# Mutating a minibinder against a DUF1488 domain-containing protein

The target is a DUF1488 domain-containing protein.

Target sequence: MPLTSGRFIGHEQDRGIIQFSMHDGAKEIPCAISTSAMDDLERGPQTRPEHREAQFTRLRDRIETRAASKYSACEFEGTPPGIVLRSIDFRG

Starting binder sequence: NPVERVKQAIRRFLRRPRRSRRGRGRFSSEEDLRQYLNLVADNAADIAASPEASAEERRLARLLLRLVAAEREYWARQQ

Folding the sequences together gives this model.
């Protein structure tokens, strides 16, 4: 089933991740992407924390496309279980 | 390749470690396991019921559902 867009949730600075959601129909799927993965996607210097939401918004199509592919492959992890994206997920 | 994606989901499921966490994480690990199994089962059930899926995709999805059921029973016996 294809995922649809959800919401930016927040920046968890201690873990270096951005939390966001996606939807499979009425079901909300917890998702995360590492801040290093986002910086790698833009090939830029380390983004300041206050700019992470704007960064996520710029990258949203690529982030959500990759999350959907991991979802369809049942690549679930985390607490609670969901989709976690790291730099390796965008290499290749 | 939709058939290969279901095969990979099966392989990933079979490689998942069964070790439970100890101490404080043990109860959270059981809830995380239950939620994980629910996600896998929901995905597989959608494929198995999809008229757009090939017969092989549906067959593999039903296999994955049986694997989830066996894992649920295994963990039920650990109680």
């Amino acid at each position: 089933m294809p995922l649809t867009s959800g919401r930016f949730i927040g920046h968890e600075q201690d873990r270096g991740i951005i939390q966001f959601s996606m939807h499979d129909g009425a079901k909300e799927i917890p998702c995360a992407i590492s801040t290093s993965a986002m910086d790698d996607l833009e090939r830029g210097p380390q983004t300041r924390p206050e700019h992470r939401e704007a960064q996520f918004t710029r990258l949203r199509d690529r982030i959500e496309t990759r999350a959907a592919s991991k979802y369809s492959a049942c690549e679930f992890e985390g607490t609670p279980p969901g989709i976690v994206l790291r730099s390796i997920d965008f290499r290749g | 390749n939709p058939v290969e994606r279901v095969k990979q989901a099966i392989r990933r499921f079979l490689r998942r470690p069964r070790r439970s966490r100890r101490g404080r994480g043990r109860f959270s690990s059981e809830e995380d396991l239950r939620q994980y199994l629910n996600l896998v089962a929901d995905n597989a059930a959608d494929i198995a019921a999809s008229p757009e899926a090939s017969a092989e995709e549906r067959r593999l999805a039903r296999l994955l559902l049986r694997l989830v059921a066996a894992e649920r029973e295994y963990w039920a016996r650990q109680q």

All structures and binding effects described here come from prediction rather than measurement.

## Binder helices 1 and 2 against the target's Y71–P81 stretch

Trial 1 mutates the binder with Q35→L and N43→A, and the predicted outcome is a decline in binding. Originally, these helix 2 residues rest on the target, Q35 on P81 and N43 on Y71 and C74. The variant cannot be placed reliably, so neither mutation can be singled out. The starting design remains the parent sequence.

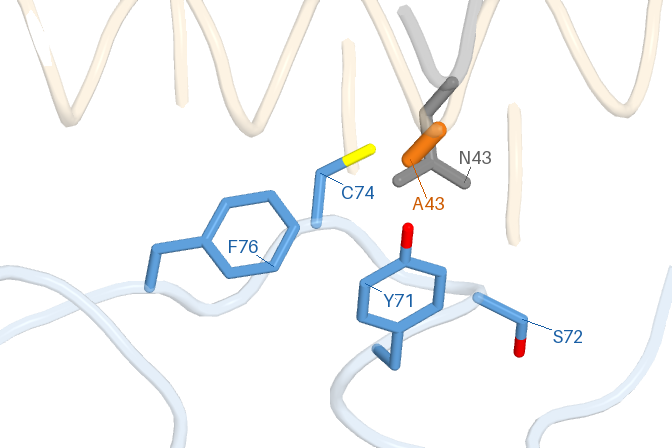
N43→A near target Y71, C74 and F76, with the old side chain gray, the new one orange and target residues blue. These views use one predicted model apiece and draw its polar contacts as dashes; the text follows the consensus of the predictions, so the two can differ.

In trial 2, A9→L with D32→N is predicted to disfavor complex formation relative to the parent sequence. Binder A9, in helix 1, touches target C74, while D32, in helix 2, hydrogen-bonds to target T79 and lies against P81. Added bulk or lost charge could be responsible, but the variant's position is too uncertain to tell.

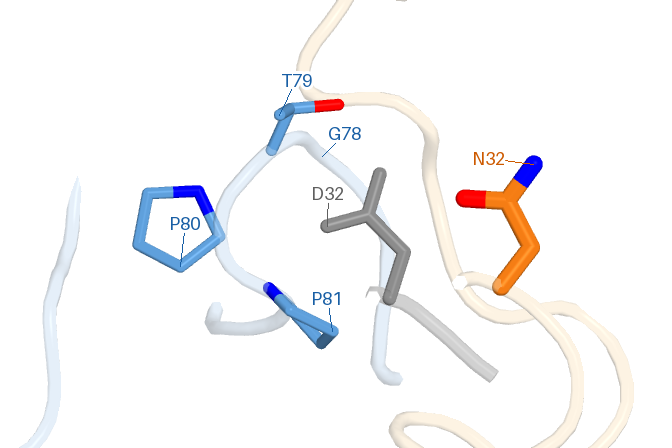
D32→N overlaid on the parent's pose, beside target T79, P80 and P81.

The E30→L, V40→Y variant of trial 3 is expected to bind less strongly than the parent sequence. Binder E30 has no lasting target contact, whereas V40 meets target F76. No dependable complex emerges; tyrosine may be too large for the space beside that ring.

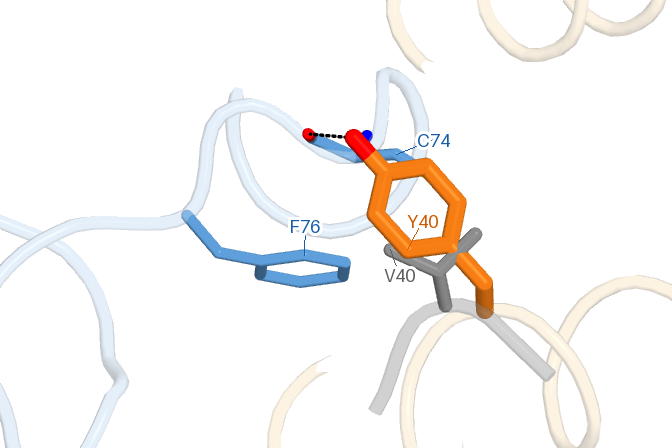
V40→Y with target C74 and F76.

Trial 4 introduces D42→A and N43→A, and the computed result is a large improvement. Binder position 42 trades a salt bridge with target K27 for packing against it. A43 keeps the contact with target Y71 but not C74, and binder L39 now reaches target I29.

Small, helix-favoring alanines may let helix 2 settle closer. Since N43→A was also in trial 1, its effect seems to depend on the accompanying mutation, and neither alanine earns the credit alone. This variant becomes the parent sequence.

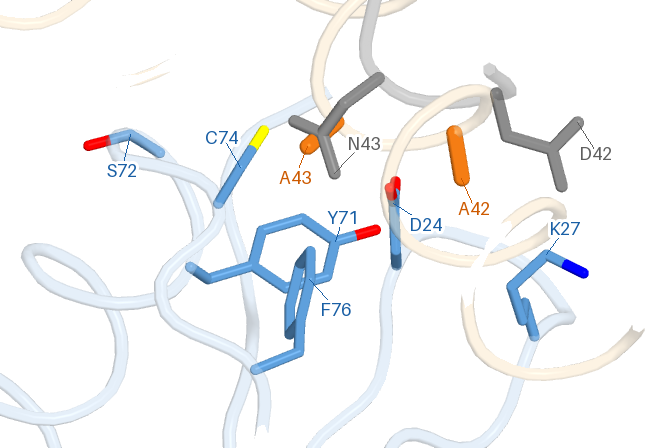
D42→A and N43→A with target D24, K27, Y71 and C74.

In trial 5, A9→L with A43→G seems, in the model, to strongly disfavor the complex. The parent's alanines touch target C74 and Y71, respectively, and the variant finds no clear placement. Glycine removes the contacting methyl group and may loosen the helix, while leucine, also present in trial 2, may crowd target C74.

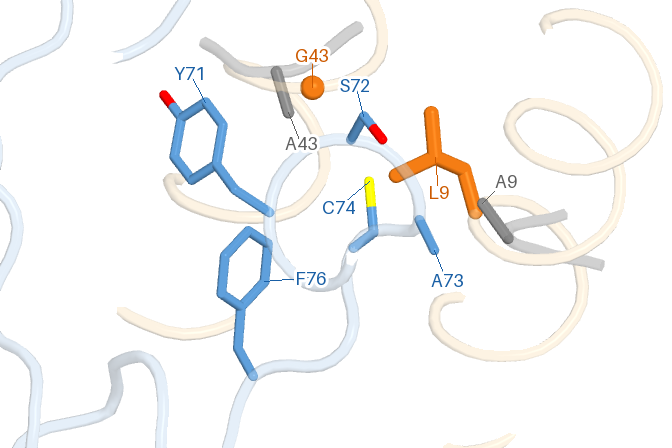
A9→L and A43→G superimposed on the parent's pose, near target Y71, A73 and C74.

Trial 6's variant, D32→N with D46→I, is predicted to bind far less strongly than the parent sequence. Binder D32 lies against target P81, and D46 touches target M1 near the like-charged D24. Removing that repulsion sounds helpful, but without a trustworthy structure the contacts cannot explain the loss.

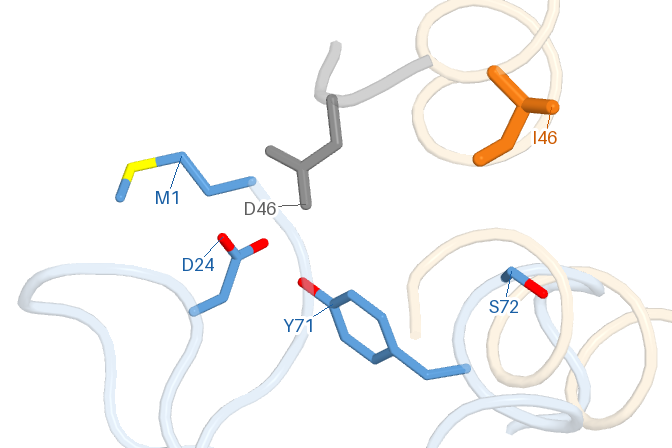
D46→I overlaid on the parent's pose, near target M1, D24 and Y71.

## Around the target's K27 and F76

Trial 7 makes the mutations R5→Q and N38→E, and predicted binding improves. In helix 1, Q5 gives up the arginine's contacts with target S72 and A73. In helix 2, E38 forms a salt bridge with K27, on a target strand, where N38 had no stable partner. The new charge pair is a plausible cause, though it is not tested alone. Both mutations enter the parent sequence.

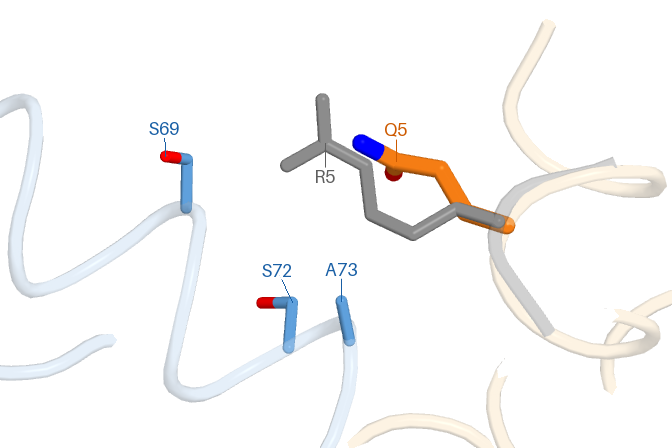
R5→Q with target S69, S72 and A73.

In trial 8, R16→V with A42→L leaves modelled complex formation about unaffected. Binder loop position 16 makes no consistent contact either way. L42 leans on target K27 as alanine did, while binder Q35 gains a hydrogen bond to that lysine and E38 adds packing against it. There appears to be room for leucine, but the extra contacts bring no evident benefit, and the parent sequence stays.

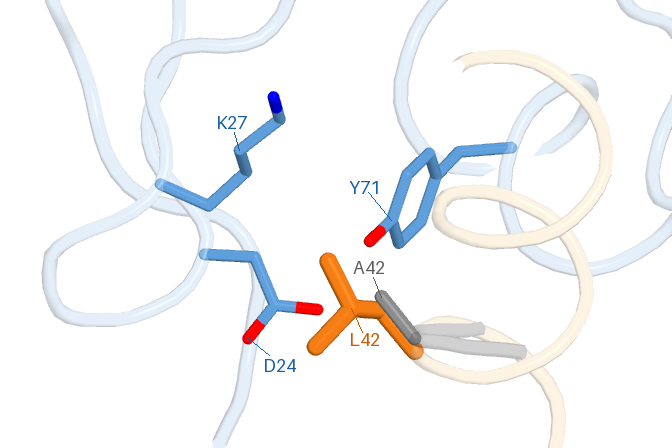
A42→L with target D24, K27 and Y71.

The D32→T, L39→I variant of trial 9 is computed to bind much more weakly than the parent sequence. Binder D32 touches target P81, and L39 nestles among target I29, F76 and P81. The variant has no reliable binding position. Both replacements branch at the β-carbon, which may strain the helix or spoil the fit that leucine provides.

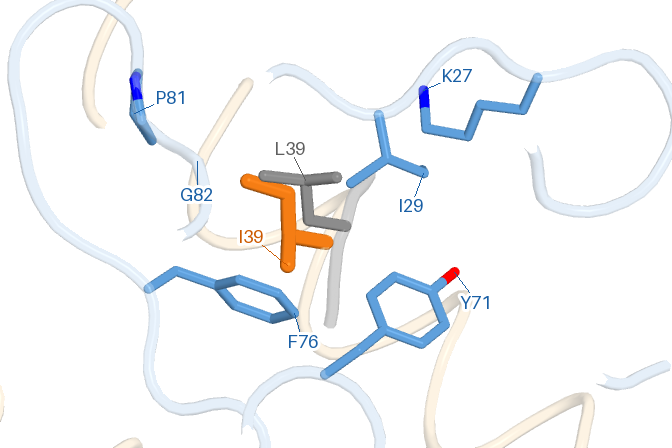
L39→I laid onto the parent's pose, among target I29, F76 and P81.

Trial 10 combines V40→H with A42→L, and the prediction is a steep decline. Binder V40 and A42 contact target F76 and K27, respectively; their replacements cannot be located with confidence. Because L42 was tolerated in trial 8, suspicion falls on the larger, more polar histidine at position 40.

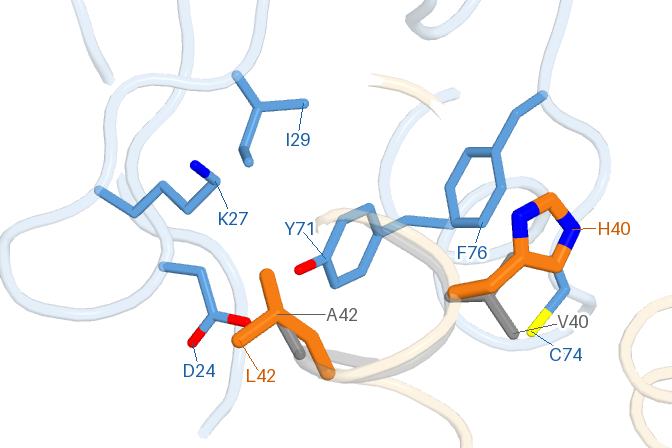
V40→H and A42→L with target K27, Y71, C74 and F76.

In trial 11, A9→P with D46→S is expected to disfavor binding. P9 retains target C74 and adds A73, while S46 only grazes target M1, P2 and D24. Binder A43 gains a backbone hydrogen bond to target Y71. Proline may distort helix 1, or reduced packing on target M1 may outweigh the relief of charge repulsion.

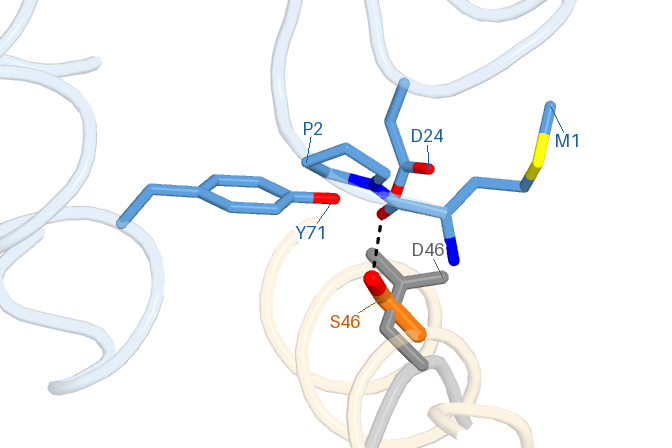
D46→S with target M1, P2, D24 and Y71.

Trial 12's variant, V40→H with A70→V, is modelled as binding far less strongly than the parent sequence. Binder A70, in helix 3, has no regular target contact, and the variant yields no convincing complex. Disturbing the valine's nonpolar contact with target F76 is again the likelier explanation.

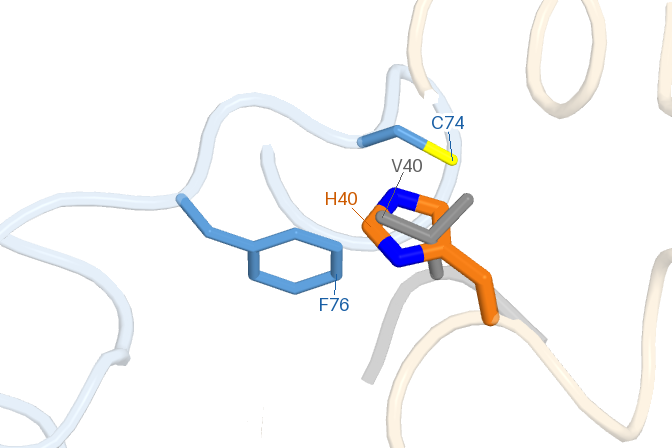
V40→H beside target C74 and F76.

Trial 13 pairs V40→H with A49→R, and predicted binding falls sharply. Binder A49 does not steadily engage the target, and the variant's placement is unresolved. Histidine has now fared badly alongside three different mutations, suggesting that target F76 prefers a compact, nonpolar neighbor at binder position 40.

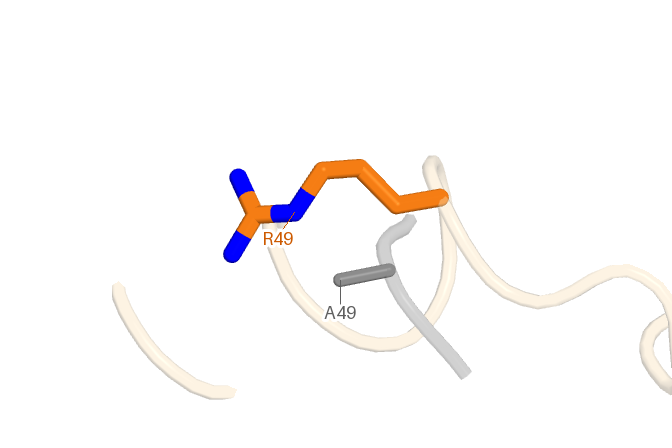
A49→R overlaid on the parent's pose, with no target residue near enough to draw.

## Binder helix 2 from the target's P81 to M1

In trial 14, Y36→W with L63→R is computed to disfavor the complex. W36 keeps the tyrosine's contacts with target F76 and P81, and position 63, in helix 3, remains without a steady partner. However, binder D32 loses target P81, A42 loses target K27, and L39 shifts from target I29 to K27. The bigger ring may displace helix 2, although arginine could also unsettle the binder's fold.

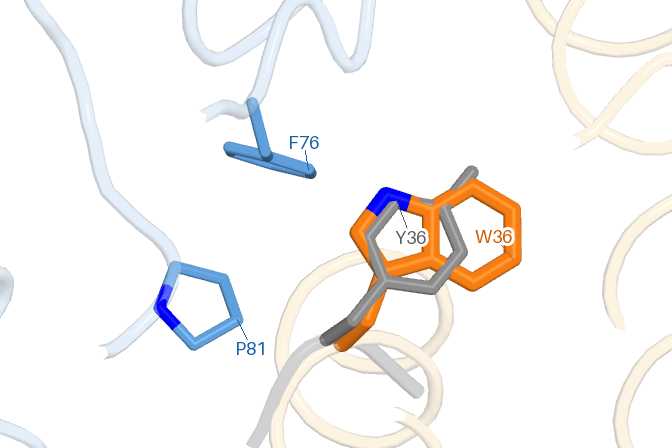
Y36→W with target F76 and P81.

The R34→L, D46→N variant of trial 15 is predicted to bind less strongly than the parent sequence. Binder position 34 has no persistent contact before or after. N46 hydrogen-bonds to target D24 in place of the aspartate's packing on M1, and target K27 contacts binder L39 instead of A42. The lost packing may cost more than the hydrogen bond returns.

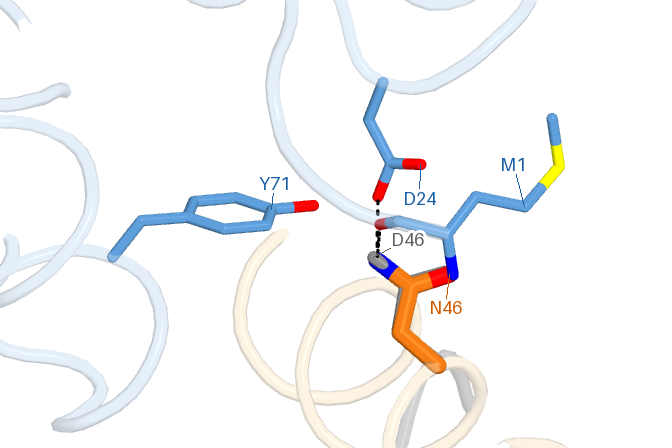
D46→N with target M1, D24 and Y71.

Trial 16 introduces D32→P and D46→S, and modelled binding declines. Whereas D32 rested on target P81, P32 only brushes it and T79. S46 hydrogen-bonds to the backbone of target M1, including through its own backbone, and binder A43 gains a backbone hydrogen bond to target Y71. These bonds may not compensate for looser packing or a proline in helix 2.

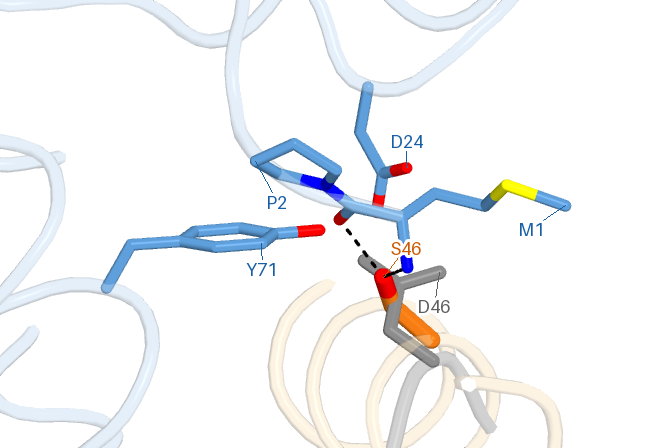
D46→S near target M1, P2, D24 and Y71.

In trial 17, Q35→F with E38→F is predicted to strongly disfavor complex formation. In the parent sequence, Q35 touches target P81 and E38 pairs with target K27. The variant has no credible bound arrangement. Phenylalanine cannot keep the salt bridge, and two added rings may crowd the interface.

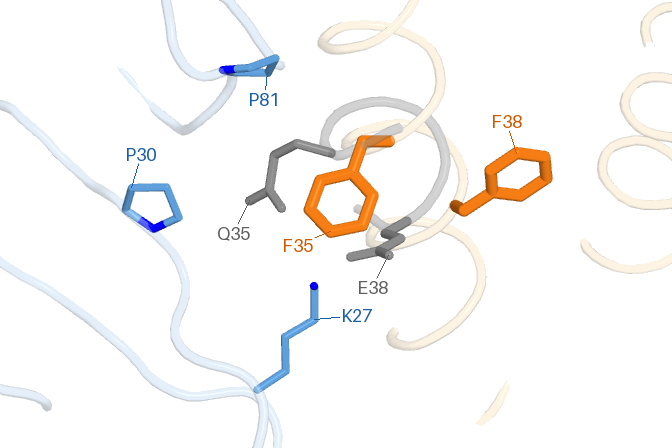
Q35→F and E38→F superimposed on the parent's pose, near target K27, P30 and P81.

## The whole interface

The best design carries R5→Q, N38→E, D42→A and N43→A, from trials 4 and 7. Its interface is modelled with confidence, and its predicted binding is far better than the starting design's.

Final binder sequence: NPVEQVKQAIRRFLRRPRRSRRGRGRFSSEEDLRQYLELVAAAAADIAASPEASAEERRLARLLLRLVAAEREYWARQQ

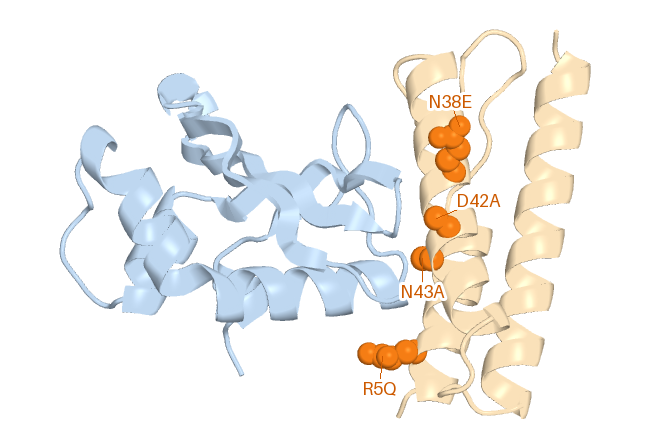
The final complex, with the target pale blue, the binder pale orange and side chains that differ from the start as orange spheres.

The predictions favor an interface carried by binder helix 2, with a hydrophobic center: aromatic Y36 on target F76 and P81, L39 among target I29, F76 and P81, and compact V40 on target F76. They also favor a small alanine at 43 against target Y71, a nonpolar residue at 42 against target K27, and an acid at 38 to pair with that lysine.

Around this center, binder D32 and Q35 meet target P81, and D46 meets target M1. From helix 1, A9 touches target C74, while R12 rests on target E75 and hydrogen-bonds to the backbone of A73.

Because the mutations came in pairs, individual cautions are inferences. The predictions argue against larger rings at binder positions 36 and 40, isoleucine at 39, glycine at 43, leucine at 9, bulky hydrophobic residues at 35 and 38, and prolines in the contacting helices. They also favor keeping D32 and D46: every variant replacing either fares worse, even when it removes a repulsion or adds hydrogen bonds.